Target, the Tol-pal system protein YbgF from a Gammaproteobacteria bacterium: MELFEASRYAEALESFRELIISYPEGAYSADAYFWSGELYLVQQLFEDAREHYLVVVEKFIDHPRVADSLFKLGVLERALMNDQIANSYFSRVISEYPDTGAAELAKKSIEASNQKPN

Starting binder, a nanobody (VHH): QVQLVESGGGLVQAGGSLRLSCAASGLTVSDYALGWFRQAPGKEREFVAAIIFGDFTFYADSVKGRFTISRDNSKNTQYLQMNSLKPEDTAVYYCAATRDFIRSLRGEYDYWGQGTQVTVSS

This is the structural model for those sequences.
Amino acid sequence: MELFEASRYAEALESFRELIISYPEGAYSADAYFWSGELYLVQQLFEDAREHYLVVVEKFIDHPRVADSLFKLGVLERALMNDQIANSYFSRVISEYPDTGAAELAKKSIEASNQKPN
Amino acid sequence: QVQLVESGGGLVQAGGSLRLSCAASGLTVSDYALGWFRQAPGKEREFVAAIIFGDFTFYADSVKGRFTISRDNSKNTQYLQMNSLKPEDTAVYYCAATRDFIRSLRGEYDYWGQGTQVTVSS
Repeated sequence: MELFEASRYAEALESFRELIISYPEGAYSADAYFWSGELYLVQQLFEDAREHYLVVVEKFIDHPRVADSLFKLGVLERALMNDQIANSYFSRVISEYPDTGAAELAKKSIEASNQKPN
Repeated sequence: QVQLVESGGGLVQAGGSLRLSCAASGLTVSDYALGWFRQAPGKEREFVAAIIFGDFTFYADSVKGRFTISRDNSKNTQYLQMNSLKPEDTAVYYCAATRDFIRSLRGEYDYWGQGTQVTVSS
């Protein structure tokens, strides 16, 4: 896989921006925001990632991506060493979206943060 | 159990066209990032095309303008339309699927078909 990743990240972000501009409340806009957040997060562009996940949580309240976005906000805050904030997001996923894959991952993330070296 | 089954390969003259199909069972194609890859003898497998949510598509430079990936959610099937075929397109073609869109952009897929041979004669 040569330069596949770099060119595909940029192409995907541009495509998502175009969809959001053209259809800001369209059927795929929450997914576009979520996956833009993922692309920023994997590149460690934390402020951009947070911004995009928060749009899902705040503007797409009933969308299935809300649970995923809350979990990723927790992951993001954990990467910034903000463990209390991260666990707050994880707890929110567990309490508000208990029957989701995001909730299961959030439980594991809280359990992992409770492990201490001997 | 997830299965992906390719069909539509064969022998075709240069300049011709083929349409590959990939029927899925055990997953719903609308929930997945879908892709096509190919492997020529003695070469590593390479990315050809991908389609994700919202029908956004991505292509390798070598096939842009000639190949089109698509899907039909009602048939749980993805397709690769290959036009203006060249001898360089000769390979075994594999379809693939993953839920993780980021991994799909890296060429990392969870489920793979067994492949269909495409041979383009000059």

The site was a helical surface where hydrophobic target residues, including F16, Y28, W35 and L39, lay beside charged ones such as E5, R8 and E11. The starting nanobody covered it mainly with CDR2 and CDR3. All structures and binding effects here were computed, and none was measured. Residues are numbered sequentially along each chain, without an antibody scheme, and all substitutions were in the binder.

## Design 1: F56K

Next to the starting design, the F56K variant was predicted to bind better. In CDR2, F56 had lain against target S15, F16 and L19. Lysine kept S15 and L19, gave up F16 and formed a salt bridge with target E18. Its long chain and charged tip probably suited this partly acidic spot. The variant became the working design.

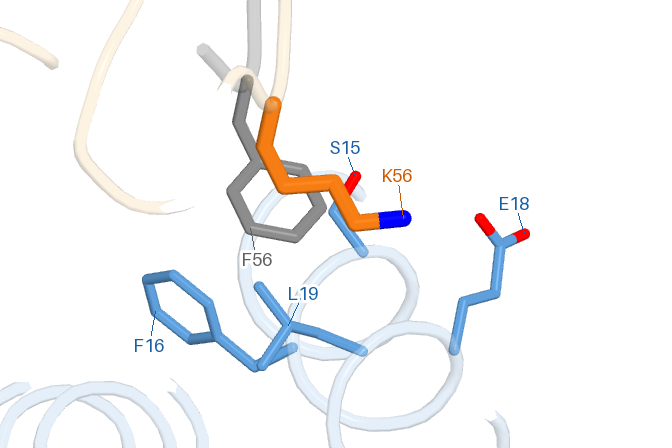
F56K beside target S15, F16, E18 and L19, with the old side chain gray, the new one orange and target residues blue. Each close-up shows one of several predicted models, with close polar atoms joined by dashes; the discussion ignores those that don't recur across predictions.

## Design 2: F53L/I102R

Under F53L/I102R, the predicted interface became far weaker. F53 in CDR2 had contacted target F16, Y28, D31, A32 and W35, while I102 in CDR3 had met W35, E38 and L39. The variant could not be placed reliably. Either removing a ring from an aromatic patch or adding charge beside hydrophobic residues could have been responsible.

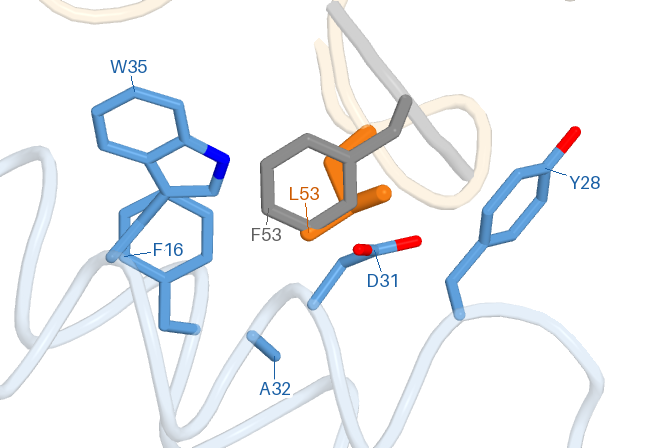
F53L with target F16, Y28, D31, A32 and W35.

## Design 3: I52Y/F53T

Set against the working design, I52Y/F53T was expected to bind far more weakly. No dependable binding mode emerged. In CDR2, tyrosine may have been too bulky where I52 met target F16, or threonine too small to cover the aromatic patch in place of F53.

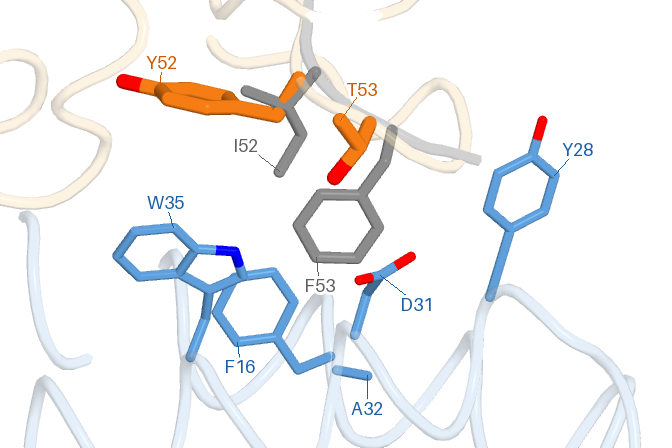
I52Y/F53T laid onto the earlier design's pose, with target F16, Y28 and W35.

## Design 4: F53W/F101L

Compared with the working design, F53W/F101L bound better in the model. W53 retained target F16, Y28, D31 and W35 but lost A32. In CDR3, leucine kept F101's contacts with target F16 and W35 and exchanged A12 for L39. Elsewhere, binder K56 moved its salt bridge from target E18 to E11, framework R71 hydrogen-bonded to target Y28, and binder I102 reached target V42.

A larger ring beside a smaller aliphatic group may have fitted the patch better, although neither substitution was tested alone. Both were carried forward.

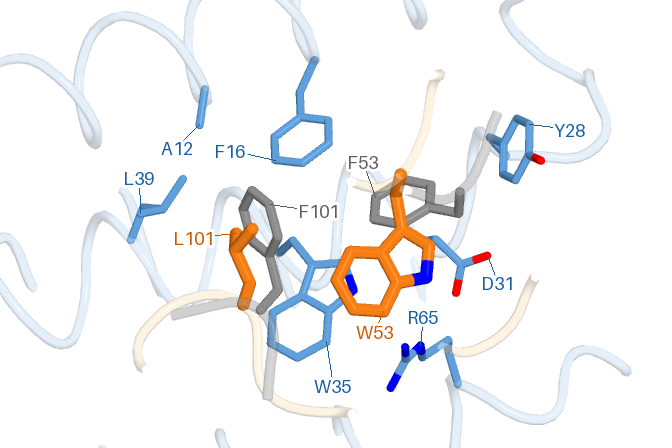
F53W/F101L with target A12, F16, Y28, W35 and L39.

## Design 5: L105Y

With L105Y, the computed interface was much weaker. L105 in CDR3 had rested on target R8 and Y9, its backbone hydrogen-bonding to R8. Tyrosine left the complex without a convincing arrangement, perhaps because a long, rigid ring did not fit where leucine had.

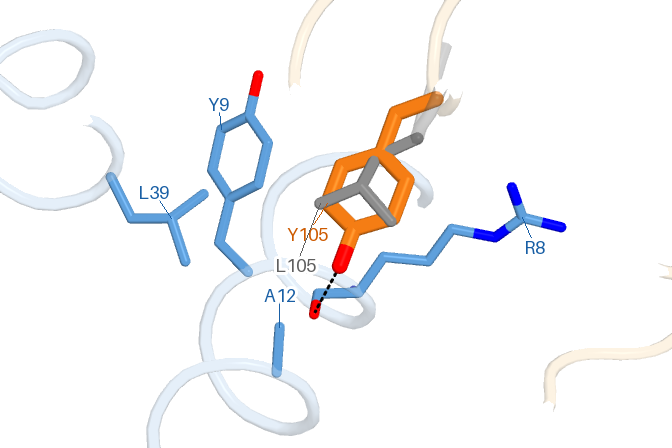
L105Y with target R8, Y9, A12 and L39.

## Design 6: W53Y/F58M

W53Y/F58M versus the working design came out as far weaker predicted binding. The pair replaced two CDR2 rings, W53 on the target's aromatic patch and F58 against target R8 and E11. The variant's placement was uncertain, and the loss could not be assigned to either change.

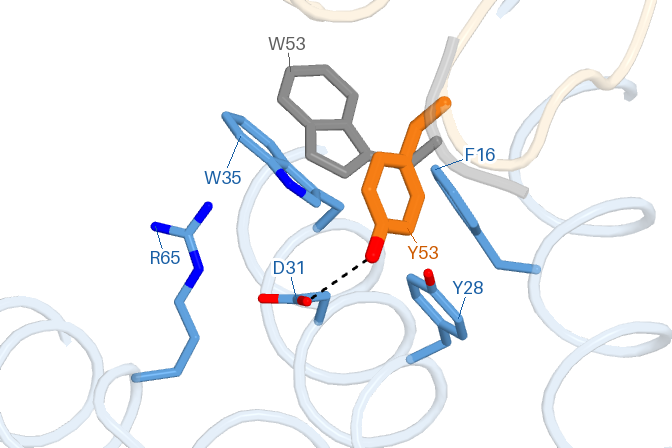
W53Y with target F16, Y28, D31 and W35.

## Design 7: K56Y/I102V

Next to the working design, K56Y/I102V was modelled as a much poorer binder. No reliable complex was obtained. Tyrosine could not reproduce K56's salt bridge with target E11, and valine shortened a side chain that had reached target Y9, L39 and V42. Either loss might have mattered.

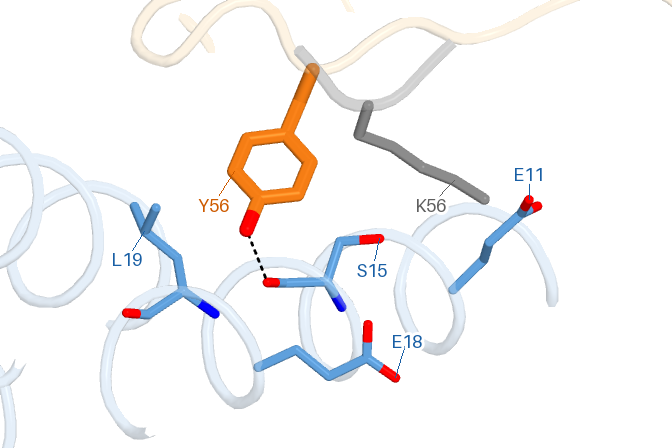
K56Y with target E11, S15, E18 and L19.

## Design 8: F58W/L105I

Under F58W/L105I, the interface was predicted to strengthen. W58 kept target R8 and E11, added A12 and hydrogen-bonded to E11. I105 stayed on target R8 and Y9 and gained E5, though the backbone hydrogen bond to R8 disappeared. Binder D100 gained contact with target W35, while binder R106 lost a hydrogen bond to target Y9.

Tryptophan's broad ring and NH donor plausibly suited this charged stretch, but its share of the gain was not isolated. Both substitutions entered the working design.

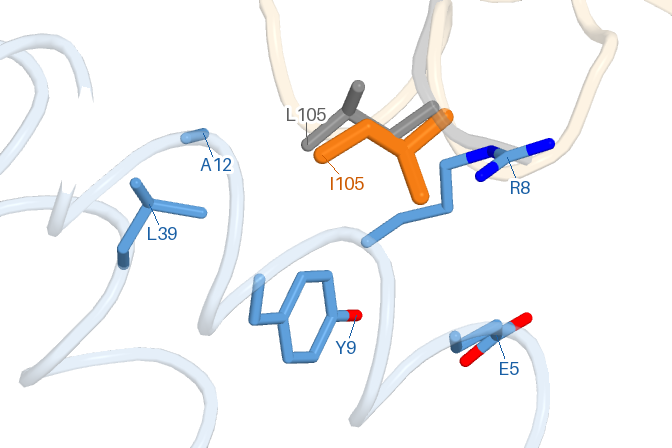
L105I with target E5, R8, Y9 and A12.

## Design 9: W53F/L101S

Against the working design, W53F/L101S was computed to bind far more weakly. F53 touched more of the target than W53 had, adding F16, L19 and A32. S101, however, kept only target W35 and lost F16 and L39, and framework N73 lost its hydrogen bond to target Y28. Since phenylalanine had served at 53 in earlier designs, a small polar serine on a hydrophobic surface seemed the likelier cause, though it was not tested alone.

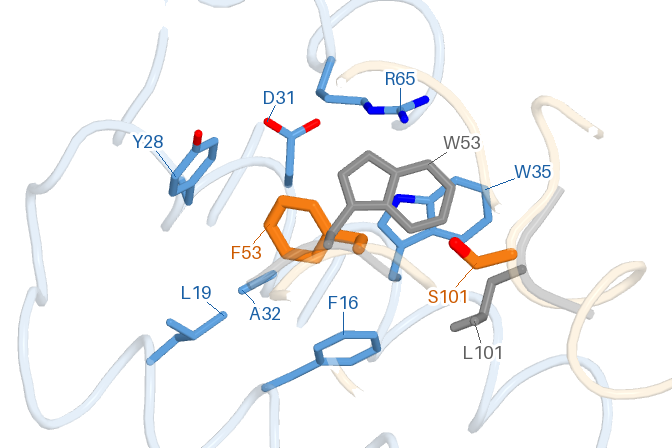
W53F/L101S with target F16, L19, Y28, A32 and W35.

## Design 10: R106M

Relative to the working design, the R106M variant had much lower predicted affinity. R106 in CDR3 had formed a salt bridge with target E5, which methionine only grazed. Methionine is also long and flexible, so the missing positive charge was the probable explanation.

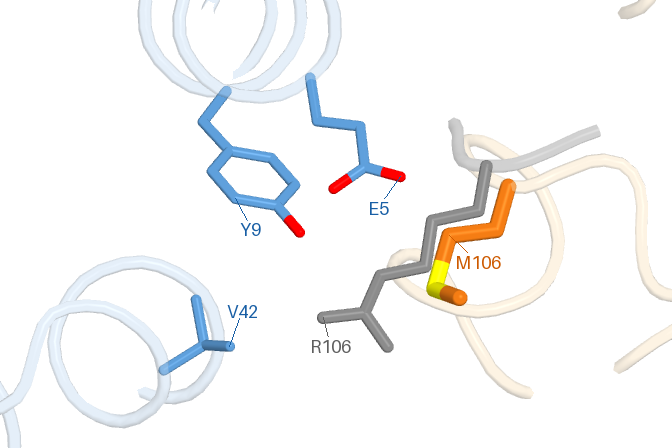
R106M with target E5, Y9 and V42.

## Design 11: W53L/I102E

With W53L/I102E, the modelled interface weakened sharply. The variant had no well-defined position on the target. Leucine removed the ring that met target Y28, D31 and W35, while glutamate brought charge to a position facing L39 and V42. As in design 2, these effects could not be separated.

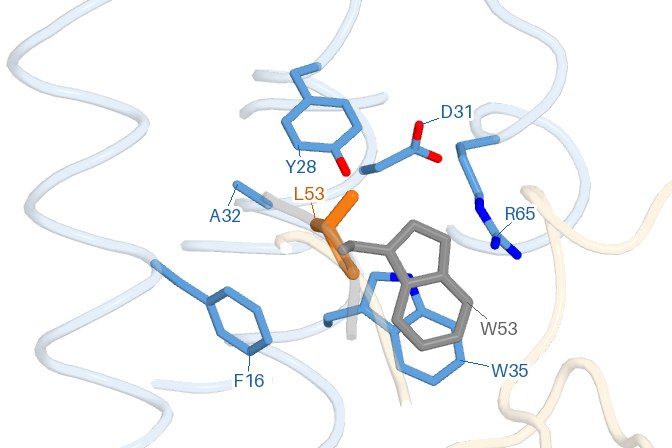
W53L with target F16, Y28, D31 and W35.

## Design 12: W53S/L101F

Between W53S/L101F and the working design, the variant was expected to bind far less tightly. Its binding mode was unresolved. Phenylalanine at 101 had been accommodated in the starting design, so suspicion fell more on serine, which offered little surface to target Y28 and W35.

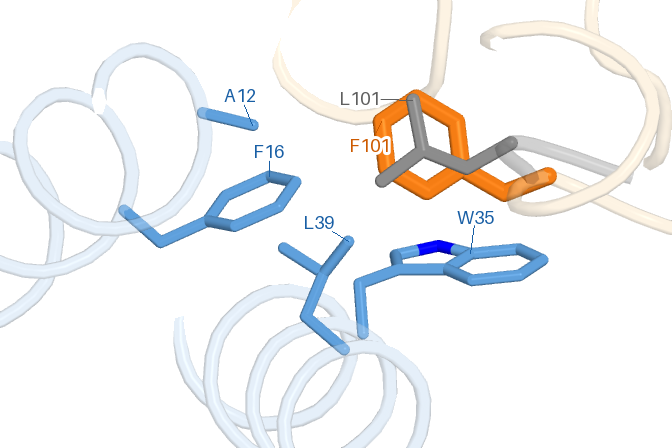
L101F with target A12, F16, W35 and L39.

## Design 13: G54N

Next to the working design, G54N was predicted to bind worse. G54 in CDR2 had only brushed target L19 and Y28. Asparagine hydrogen-bonded to target S15 and contacted F16, and binder W53 gained target F16 and A32. However, binder N73 lost its hydrogen bond to target Y28, and binder R106 its salt bridge with target E5. Making room for a side chain may have shifted the nanobody, costing more than it gained.

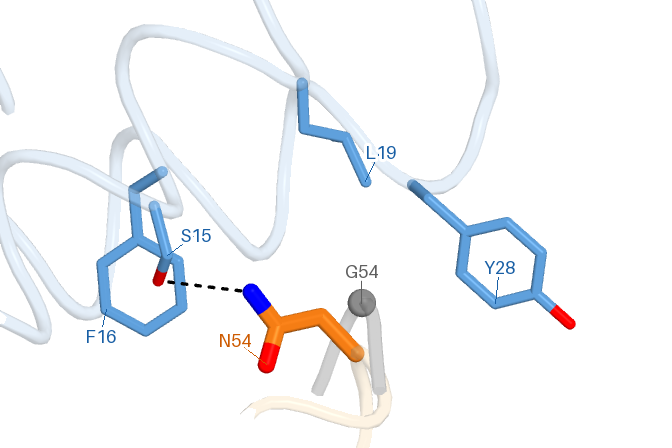
G54N with target S15, F16, L19 and Y28.

## Design 14: W58Y

Under W58Y, the computed interface became far weaker. W58 had covered target R8, E11 and A12 and hydrogen-bonded to E11, whereas tyrosine yielded no trustworthy placement. Phenylalanine had been accommodated here earlier, so a smaller ring was an incomplete explanation. The hydroxyl may have fitted poorly, but the contacts did not settle this.

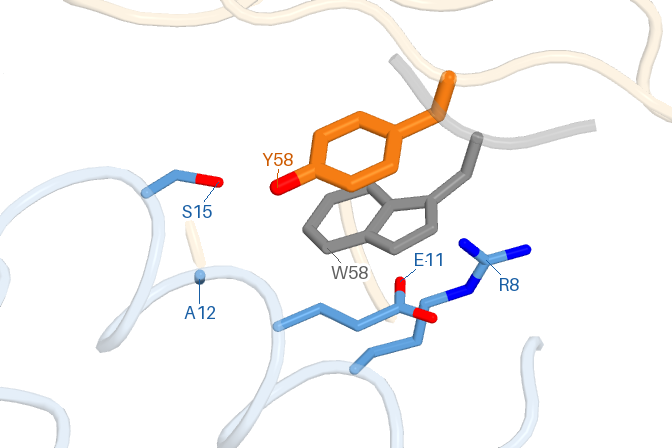
W58Y with target R8, E11, A12 and S15.

## Design 15: L101R/R106Y

L101R/R106Y, weighed against the working design, bound far more weakly in the prediction. The complex could not be modelled with confidence. Arginine put charge where L101 had met target F16, W35 and L39, and tyrosine removed the charge paired with target E5. Design 10 suggested that the latter could have been costly by itself.

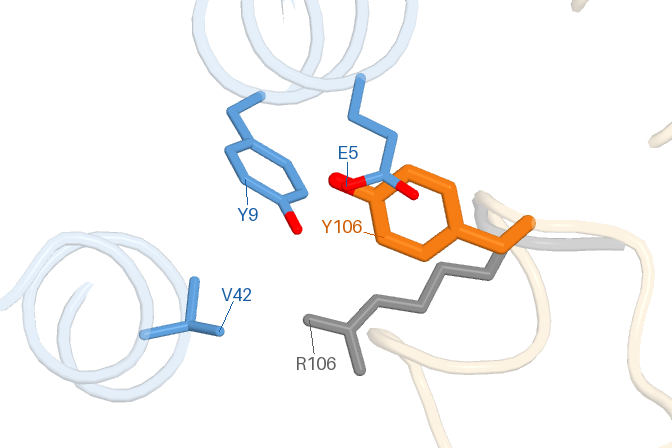
R106Y laid onto the earlier design's pose, with target E5, Y9 and V42.

## Design 16: G54R

Compared with the working design, G54R was expected to bind much worse. No credible arrangement was found. Together with G54N, this suggested that the loop had little room beside target L19 and Y28, or needed glycine's backbone flexibility.

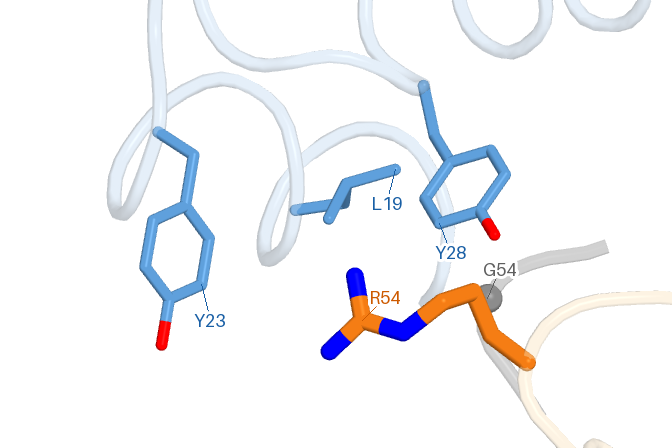
G54R with target L19, Y23 and Y28.

## Design 17: T98V

With T98V, the predicted interface became stronger. Neither threonine nor valine at this CDR3 position made a persistent contact with the target, so the contacts did not explain the gain. Replacing a hydroxyl with a methyl group may have helped support the loop. The substitution joined the working design.

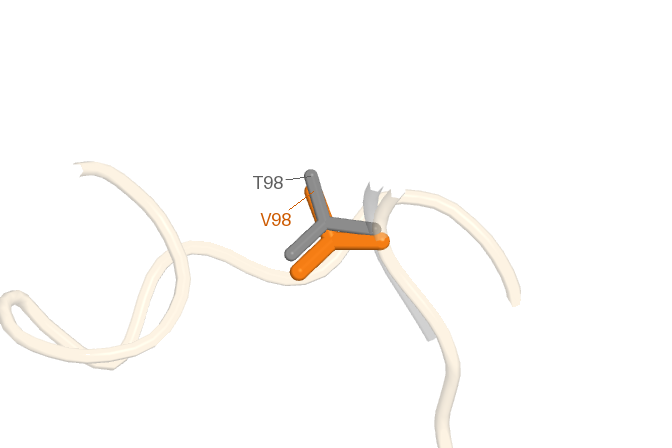
T98V, with no target residue close enough to be drawn.

## Design 18: W58Q

Set beside the working design, W58Q had far weaker computed binding. Glutamine stayed against target R8 and E11 and hydrogen-bonded to R8, including its backbone, but lost A12 and the hydrogen bond to E11. Binder K56 also lost its salt bridge with target E11, and binder R71 its hydrogen bond to target Y28. The new polar contacts apparently did not make up for the indole and the interactions lost with it.

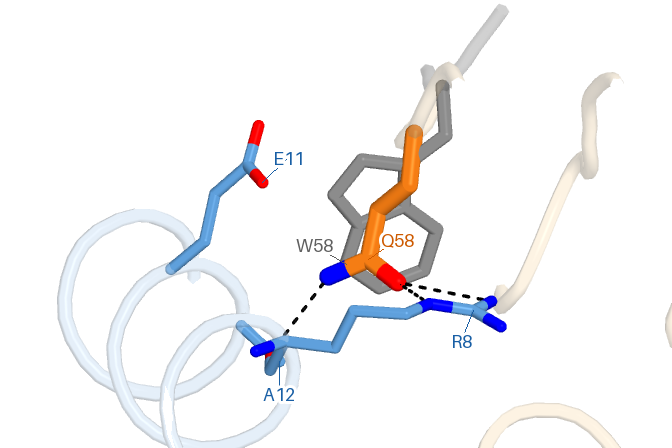
W58Q with target R8, E11 and A12.

## Overall best design

Design 17 was the best, combining F53W/F56K/F58W/T98V/F101L/L105I. It was predicted to bind far better than the starting nanobody, with a confidently modelled interface.

Final sequence: QVQLVESGGGLVQAGGSLRLSCAASGLTVSDYALGWFRQAPGKEREFVAAIIWGDKTWYADSVKGRFTISRDNSKNTQYLQMNSLKPEDTAVYYCAAVRDLIRSIRGEYDYWGQGTQVTVSS

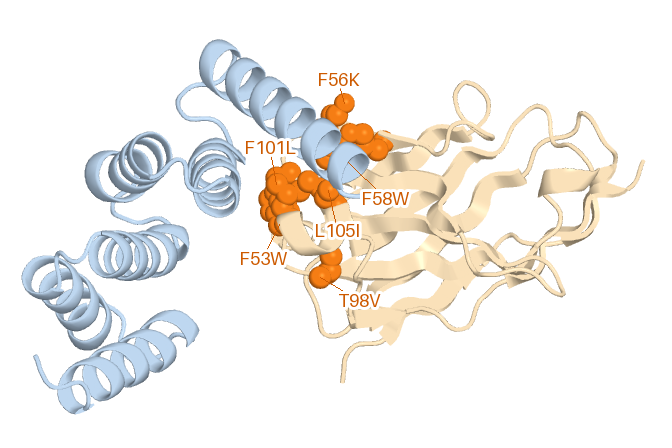
The whole final complex, with the target pale blue, the binder pale orange and side chains that differ from the start as orange spheres.

## What the target wanted from a binder

The predictions favored hydrophobic coverage of the target's aromatic patch. Binder W53 met target Y28, D31 and W35, binder I52 met target F16, and binder L101 spanned target F16, W35 and L39. Branched aliphatic side chains also suited binder positions 102, against target Y9, L39 and V42, and 105, against target E5, R8 and Y9.

On the charged part of the site, the models favored lysine at binder 56 for target E11, arginine at 106 for target E5, and tryptophan at 58 to cover target R8 and A12 while hydrogen-bonding to E11. Framework R71 and N73 added hydrogen bonds to target Y28. Glycine was preferred at binder 54, and valine at 98 despite its lack of steady target contact.

Single substitutions argued against asparagine or arginine at 54, tyrosine or glutamine at 58, tyrosine at 105 and removing the charge at 106. Non-aromatic residues at 53 and polar or charged ones at 101 or 102 appeared only in paired substitutions with much weaker predicted binding, so the case against each was less certain.